Client: This site on a DUF5615 domain-containing protein from Hyphomicrobiales mixes greasy valines, leucine and proline with charged side chains and exposed backbone. How does a binder cover the nonpolar parts without stranding polar groups away from water?

The target is: MRVVLDEGVPRQLADALRADGIDADRFRAAWKSISNGALIRAAEAAGYAVLVTNDKNIADQQSLAGRALAVVALPLNRRSAVMARVGDIADTIRRTAPGQHVAMTLNGRRCVRSLVGGLLVEEEWPSVPPFAP

The starting minibinder is: SNTALESGIRFLATVYRAHRKKGVGREEALREALKVLRLQARAYGRSEREILEFNVRRLRRARERGELKPGEEEELRIAELLLRAWEAEQ

In silico complex, binder last:
């Protein structure tokens, strides 16, 4: 499972995820300034299974439908707050399936949405501890 | 870790149930879940057979031991339906 970070995510998370056994890459310089739709297509074409972002609106369910890519949206981007939670972020990444949008909230909820065969599929995974804002 | 495989079958069961709840027939609901299975195999670096058989064996063993978690009896029922439908298409 290959993972890539969006530009707004602290780059140190990639090394921490690798230390936890996840093949994670920092944001690609070649992708600077491309649209969100182009980013999703480029990440999938490069063979990534997960895009980690701090922009919950980077993708809607239609843009992920039928793709081999999932999105994990972090509730914040402050380095110390993100780096304190590498284990919970790694658990969330490991639970993804293709086409899912997983939004982690500040309160620790994990809200999952996908569009499969034209049908909106929603679920909530077990919560993690609240993030420290 | 097998976390992805275990979450994967749960999602397939969720996809199946969601379509059935909307009135989609059993055969078509299984086909929609099998399309997602193909994507899971690519993302996890595992074969479709491996994903299905791992989960059916794991859940059957848990049932034999009285260790099924809430919802896992239904996951097993659907995983078995998916395995049979998958085999029929080979």
């Amino acid at each position: 499972m290959r993972v890539v970070l969006d530009e707004g995510v602290p780059r140190q998370l990639a090394d921490a995820l690798r230390a936890d056994g996840i093949d994670a890459d920092r944001f690609r310089a070649a992708w600077k300034s491309i649209s969100n739709g182009a980013l999703i297509r480029a990440a999938e074409a490069a063979g990534y299974a997960v895009l980690v972002t701090n922009d919950k609106n980077i993708a809607d369910q239609q843009s992920l439908a039928g793709r081999a890519l999932a999105v994990v949206a972090l509730p914040l981007n402050r380095r110390s707050a993100v780096m304190a939670r590498v284990g919970d972020i790694a658990d969330t990444i490991r639970r993804t399936a293709p086409g899912q949008h997983v939004a982690m909230t500040l309160n620790g909820r994990r809200c999952v949405r996908s569009l499969v065969g034209g049908l909106l599929v929603e679920e909530e995974w077990p919560s993690v501890p609240p993030f420290a804002p | 870790s097998n976390t992805a495989l275990e979450s994967g079958i749960r999602f397939l069961a969720t996809v199946y149930r969601a379509h059935r709840k909307k009135g989609v027939g059993r055969e078509e609901a299984l086909r929609e879940a099998l399309k997602v299975l193909r994507l899971q195999a690519r993302a996890y670096g595992r074969s479709e057979r491996e994903i299905l058989e791992f989960n059916v064996r794991r859940l059957r063993r848990a049932r034999e031991r009285g260790e099924l978690k809430p919802g896992e009896e239904e996951e097993l029922r659907i995983a078995e339906l998916l395995l049979r439908a998958w085999e029929a298409e080979q």

Consultant: Every effect I describe, like every structure, is computed rather than measured. The binder's first helix runs from target Arg94 and Arg95 to the strands bearing Val116, Leu119 and Glu123. Its second helix covers the target loops around Gly66 and Pro98.

Client: Each substitution is in the binder, made on the current lead. What about Lys22→Arg + Leu39→Ala?

Consultant: The modelled interface deteriorates sharply. Arg22 keeps lysine's contact with target Leu119. On the second helix, however, Leu39 lies against target Gly66, Arg67, Ala68 and Pro98, while alanine reaches only Pro98. That lost coverage is the likelier cause.

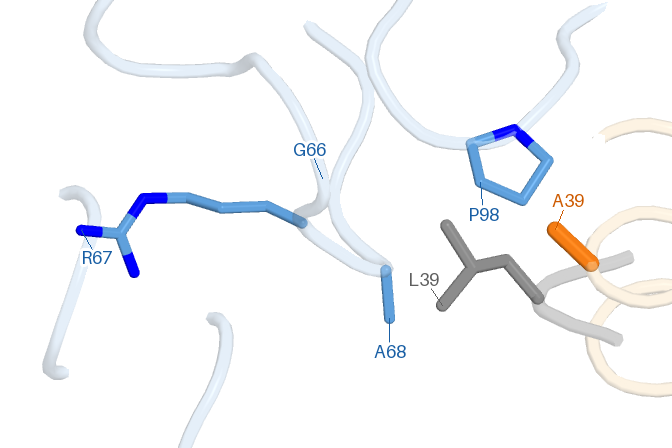
Binder Leu39→Ala, with the old side chain gray, the new one orange, and target Gly66, Arg67, Ala68 and Pro98 blue. Here and below, any dashes link polar atoms that lie close in one sampled model; the text follows the consensus of the predictions, so the two can differ.

Client: And Ser1→Asp + Phe11→His?

Consultant: The pair is predicted to be harmless but no gain, so it is not kept. Asp1 forms a salt bridge with target Arg94. His11 retains the ring's contacts and adds hydrogen bonds to target Gln100 and Glu123. These polar links may only repay the cost of shedding water.

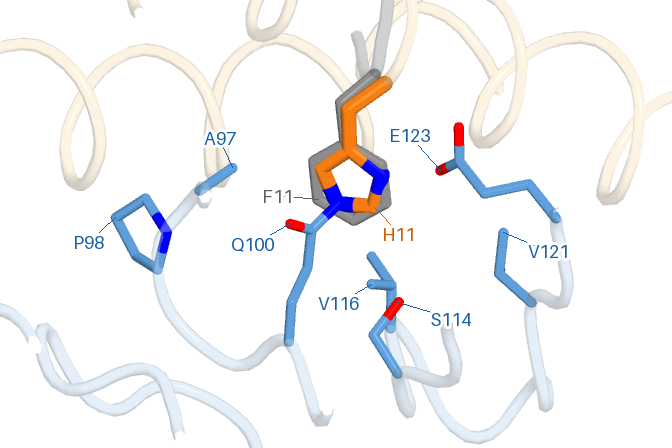
Binder Phe11→His beside target Ala97, Gln100 and Glu123.

Client: How does Arg10→Gly + Tyr44→Ile fare?

Consultant: It underperforms badly in silico, with no reliable placement on the target. Glycine removes a positive charge near target Arg95 but may loosen the first helix. Isoleucine cannot reproduce Tyr44's hydrogen bond to the backbone of target Thr96. Either could be responsible.

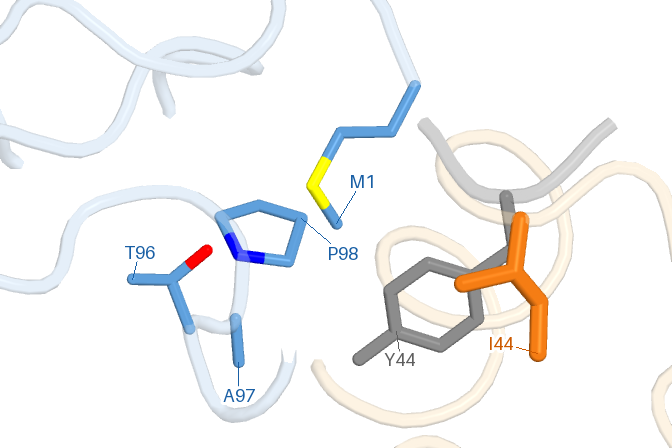
Binder Tyr44→Ile near target Met1, Thr96 and Pro98.

Client: What happens with Thr3→Glu + His19→Phe?

Consultant: The modelled interface improves, and this variant becomes the current lead. Where threonine simply rests against target Arg94, Glu3 forms a salt bridge. Phe19 gives up histidine's hydrogen bond to the target backbone but stays on Val116 and Leu119, which plausibly suit a nonpolar ring. Binder Ala18 also comes to meet target Val121. Neither substitution can claim the credit alone.

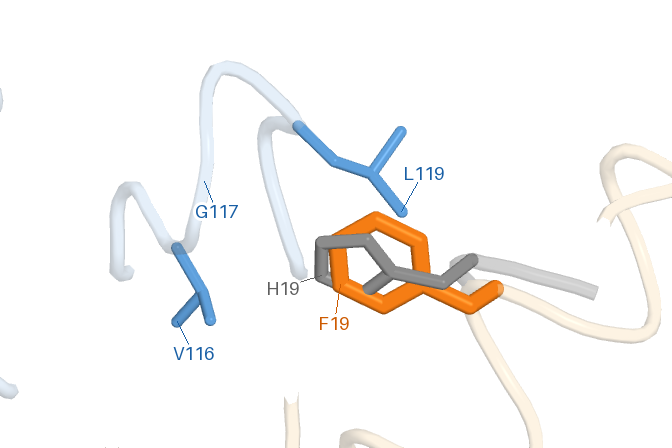
Binder His19→Phe beside target Val116, Gly117 and Leu119.

Client: And Ser7→Ala + Arg17→Lys?

Consultant: This is predicted to be helpful, and both carry forward. Ala7 loses serine's hydrogen bond to the backbone of target Arg94 but still touches Arg95. Position 17 has no lasting contact either way. The contacts don't explain the gain, though alanine's preference for helices may contribute.

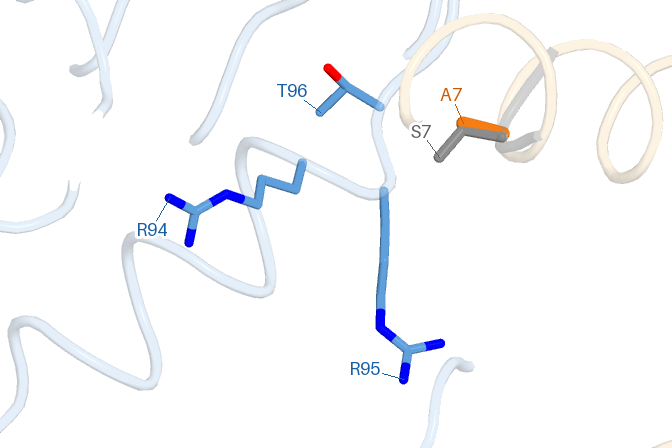
Binder Ser7→Ala beside target Arg94, Arg95 and Thr96.

Client: What about Val15→Asp + Ala18→Met, midway along the first helix?

Consultant: It is predicted to be very harmful, and the binder's position becomes uncertain. In the current lead, Val15 meets target Val116 and Ala18 meets target Val121. Burying a carboxylate against valine is probably costly, and methionine may crowd the strand.

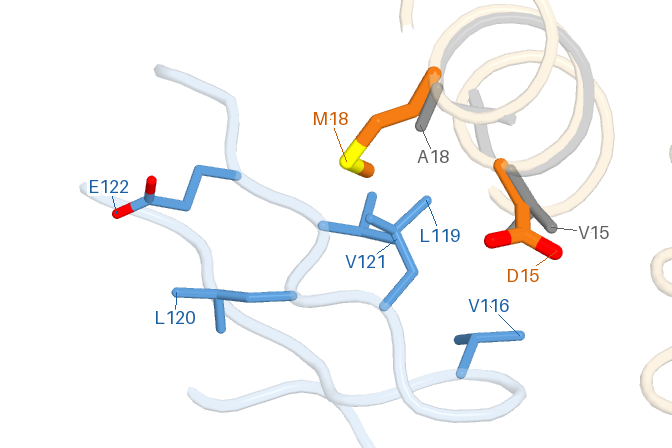
Binder Val15→Asp + Ala18→Met, laid onto the earlier pose near target Val116 and Val121.

Client: And Glu3→Ile + Glu32→Met + Tyr44→Met?

Consultant: The variant underperforms severely in silico, without a dependable pose. Isoleucine cannot pair with the charge of target Arg94, and Met44 replaces the ring lying on target Pro98. Glu32 only grazes target Gly117, so its part is unclear.

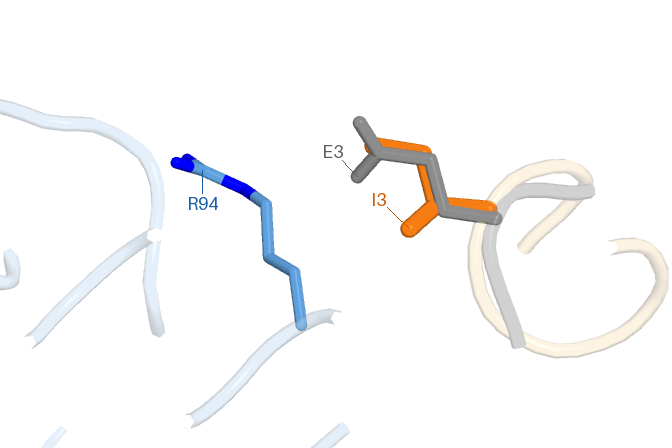
Binder Glu3→Ile, laid onto the earlier pose beside target Arg94.

Client: How about Ala7→Tyr + Thr14→Tyr + Ala18→Tyr?

Consultant: The modelled interface deteriorates greatly, despite new contacts. Tyr7 spans target Arg94 and Arg95, while Tyr14 and Tyr18 hydrogen-bond to the target backbone at Glu122 and Leu120. Meanwhile, binder Phe11 loses target Ser114, and binder Ala43 loses target Ala68. Three large rings on one helix face may shift how the binder sits.

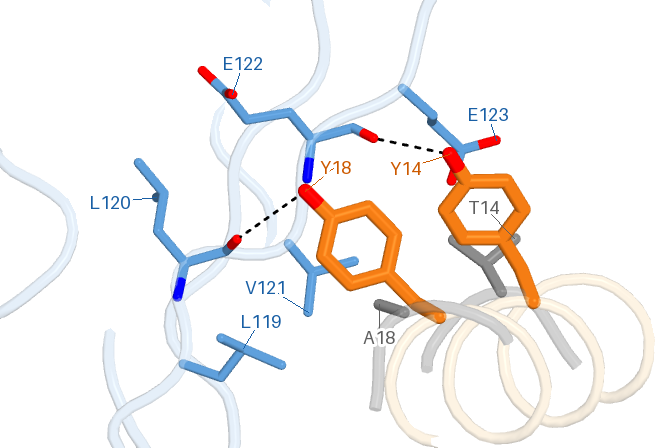
Binder Thr14→Tyr + Ala18→Tyr along target Leu119 through Glu123.

Client: What does Phe11→Arg + Phe19→Leu + Lys35→Glu do?

Consultant: It is predicted to be strongly harmful, leaving no trustworthy arrangement. Phe11's ring had covered target Ala97, Gln100 and Ser114, and Phe19's had covered target Val116 and Leu119. Losing both seems more important than reversing the charge at position 35, which has no regular partner on the target.

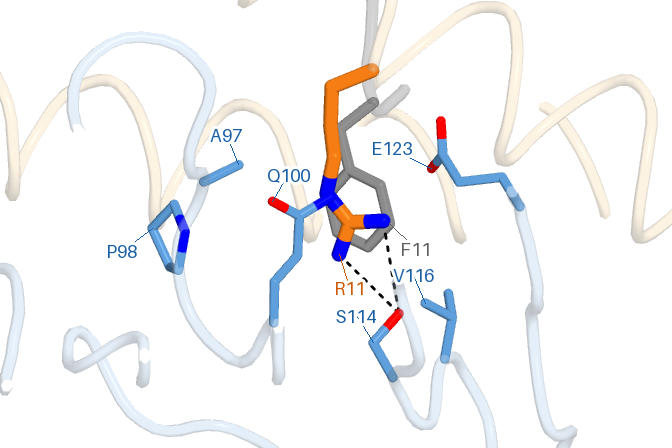
Binder Phe11→Arg near target Ala97, Gln100 and Ser114.

Client: And Lys22→Gly + Glu32→Asp?

Consultant: This underperforms by a wide margin in silico, and the pose is unresolved. Lys22 leans on target Leu119, presumably through its hydrocarbon stem. Glycine offers no such surface, and both new residues are poorer helix formers than those they replace.

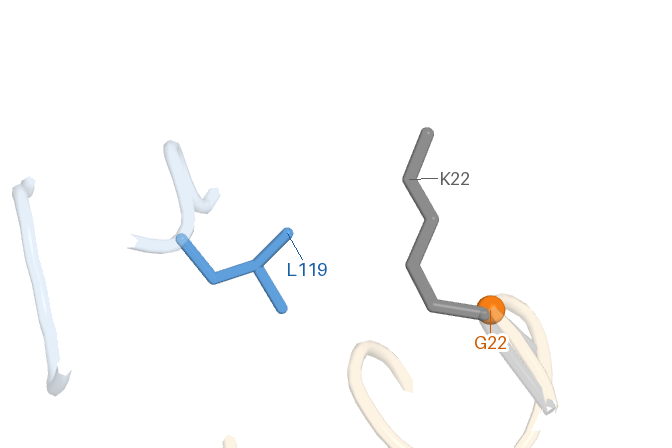
Binder Lys22→Gly, laid onto the earlier pose beside target Leu119.

Client: What about Arg10→Trp + Tyr44→Trp?

Consultant: The modelled interface deteriorates steeply. Trp10 removes the like charge near target Arg95 but only brushes Glu123. Trp44 meets target Ala97 instead of Pro98, and the second helix loses contacts with target Arg67 and Ala68. The larger ring may fit these loops poorly.

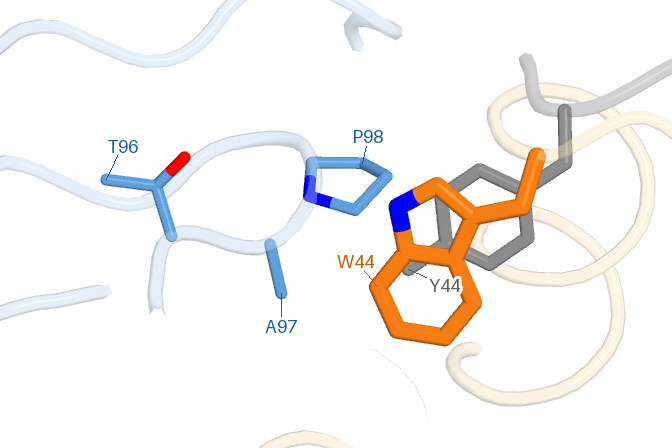
Binder Tyr44→Trp beside target Thr96, Ala97 and Pro98.

Client: And Phe11→Trp + Val36→Phe?

Consultant: Together they are predicted to be very harmful. Trp11 extends to target Val112, Val121 and Glu123, and Phe36 keeps valine's contact with target Val116. Yet the second helix again loses target Arg67 and Ala68, suggesting that the extra bulk props it away.

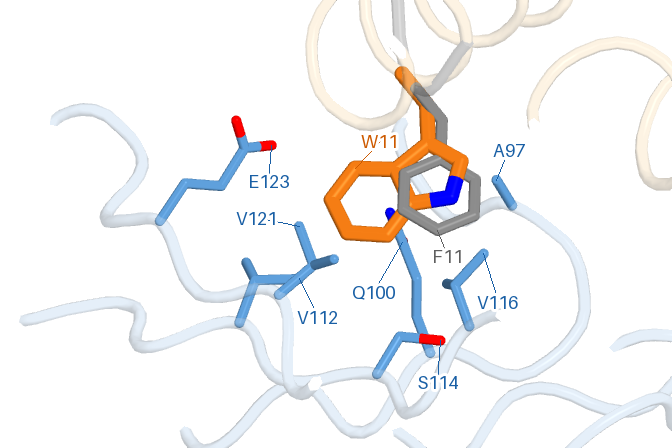
Binder Phe11→Trp among target Gln100, Val112, Ser114 and Val121.

Client: How does Phe11→Tyr + Glu32→Tyr compare?

Consultant: It underperforms the current lead in silico. Tyr11 adds a hydrogen bond to target Ser114, and Tyr32 settles against target Gly117, but binder Thr14 loses target Glu123. The contacts give no clear explanation.

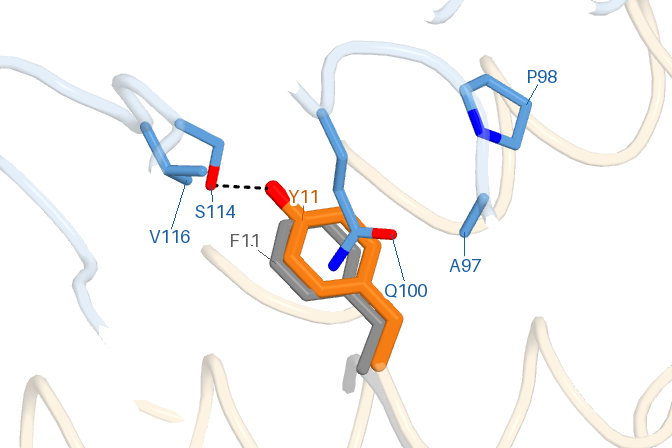
Binder Phe11→Tyr beside target Ala97, Gln100 and Ser114.

Client: And Phe19→Lys + Glu32→Asn?

Consultant: That pair is predicted to be severely harmful, with no convincing docking. Lysine would bring a charge to target Val116 and Leu119 in place of a nonpolar ring. That mismatch is the likelier cause, although Asn32 could also weaken the second helix.

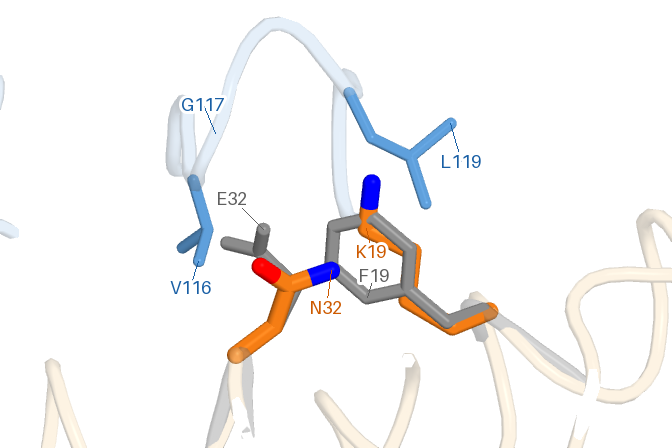
Binder Phe19→Lys + Glu32→Asn, laid onto the earlier pose near target Val116, Gly117 and Leu119.

Client: What about Phe19→Tyr + Leu39→Phe?

Consultant: The modelled interface deteriorates heavily. Tyr19 hydrogen-bonds to the backbone of target Val116 but no longer nestles against that residue. Phe39 adds target Ala68 to leucine's contacts, while binder Gln40 loses target Pro98. Each ring may disturb a close fit.

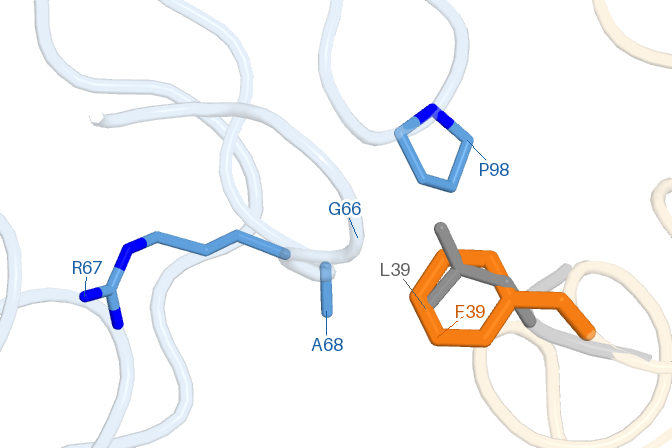
Binder Leu39→Phe beside target Gly66, Arg67, Ala68 and Pro98.

Client: And Ala4→Thr + Ile9→Met + Leu39→Ile?

Consultant: This variant outperforms the current lead in silico and replaces it. Thr4 just skims target Met1, and position 9 still has no consistent contact. Ile39 keeps target Gly66 but gives up Arg67 and Pro98. The contacts don't account for the improvement, and the three effects cannot be separated.

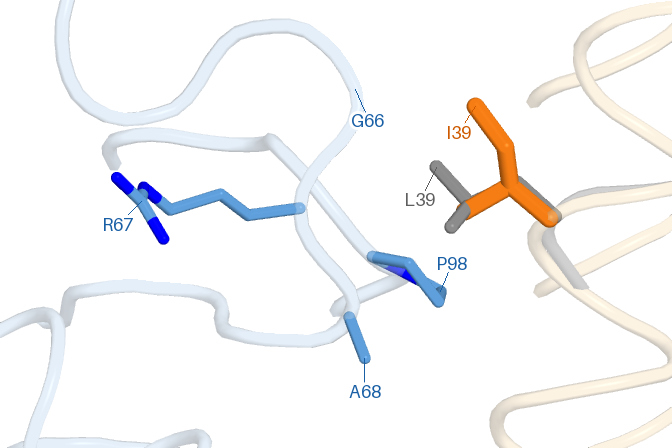
Binder Leu39→Ile beside target Gly66, Arg67, Ala68 and Pro98.

Client: How about Ala18→Phe + Phe19→Tyr?

Consultant: It is predicted to be harmful. Phe18 reaches beyond target Val121 to Leu119 and Leu120. Tyr19 again bonds to the backbone of target Val116, this time with its packing intact. No lost contact explains the result, though crowding or burial of the hydroxyl might.

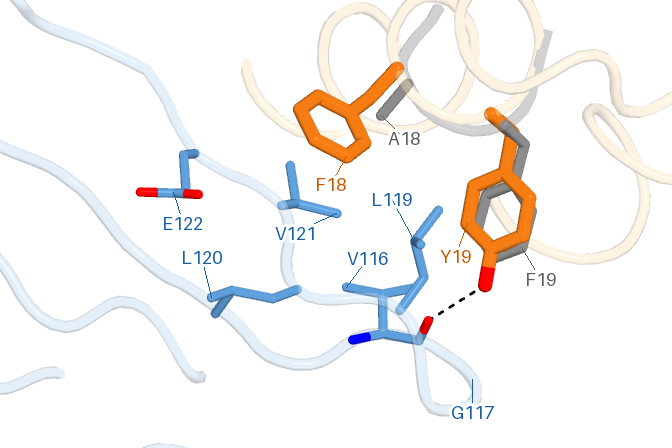
Binder Ala18→Phe + Phe19→Tyr near target Val116, Leu119, Leu120 and Val121.

Client: And Ala7→Gln + Gln40→Met + Tyr44→Leu?

Consultant: In silico, it underperforms drastically. Gln7 and Met40 keep the contacts with target Arg95 and Pro98, respectively, but Leu44 falls away from Pro98. Binder Glu3 also loses its salt bridge and approaches the like charge of target Asp91. Both helices appear less well seated.

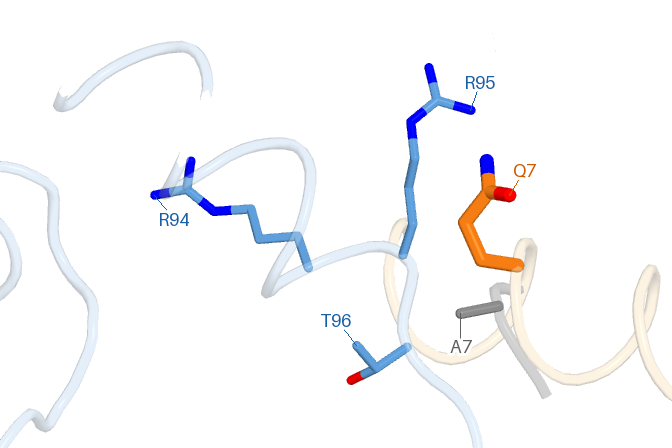
Binder Ala7→Gln beside target Arg94, Arg95 and Thr96.

Client: What about Phe11→Leu + Ile39→Ala?

Consultant: The modelled interface deteriorates sharply. Leu11 retains target Gln100 but loses Ala97 and Ser114, while Ala39 leaves target Gly66 and scarcely reaches Pro98. The smaller side chains probably leave gaps under both helices.

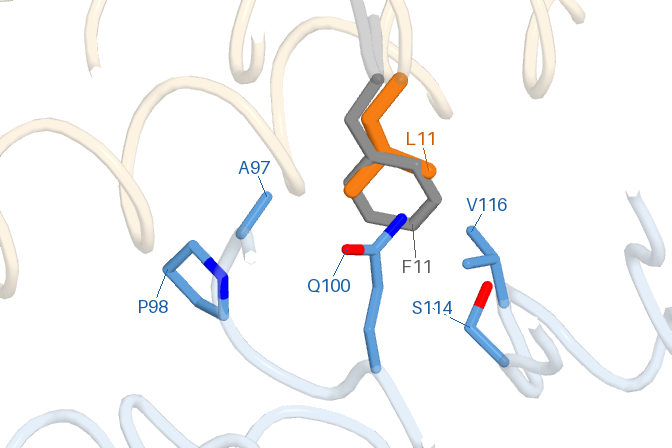
Binder Phe11→Leu near target Ala97, Gln100 and Ser114.

Client: Which design comes out best overall?

Consultant: The one carrying Thr3→Glu + Ala4→Thr + Ser7→Ala + Ile9→Met + Arg17→Lys + His19→Phe + Leu39→Ile. It far outperforms the start in silico, and its interface is predicted with confidence.

Its sequence is: SNETLEAGMRFLATVYKAFRKKGVGREEALREALKVLRIQARAYGRSEREILEFNVRRLRRARERGELKPGEEEELRIAELLLRAWEAEQ

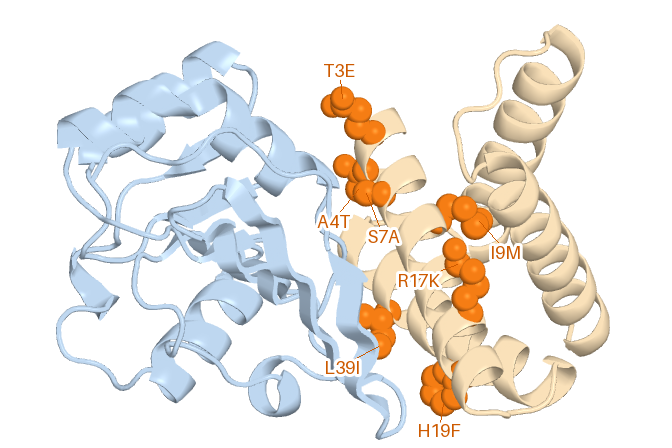
The final complex, with the target pale blue, the binder pale orange and side chains that differ from the start as orange spheres.

Client: So what does this target want from a binder?

Consultant: Substitutions come in groups here, so each preference is an inference. On the first helix, the predictions favor phenylalanine at 11, over target Ala97, Gln100 and Ser114, and at 19, over target Val116 and Leu119. Binder Val15, Val36 and Lys22 help cover that nonpolar patch. Glu3 supplies an acidic partner for target Arg94, while compact Ala7, Thr14 and Ala18 fit against target Arg95, Glu123 and Val121.

On the second helix, they favor a medium-sized branched side chain at 39 against target Gly66, with Ala43 on target Ala68, and Gln40 and the ring of Tyr44 on target Pro98.

They disfavor charges facing target Val116, glycine in the first helix, shrinking positions 11, 39 or 44, and enlarging side chains that already fit. Added hydrogen bonds and contacts do not reliably improve the modelled interface, especially when packing is lost elsewhere.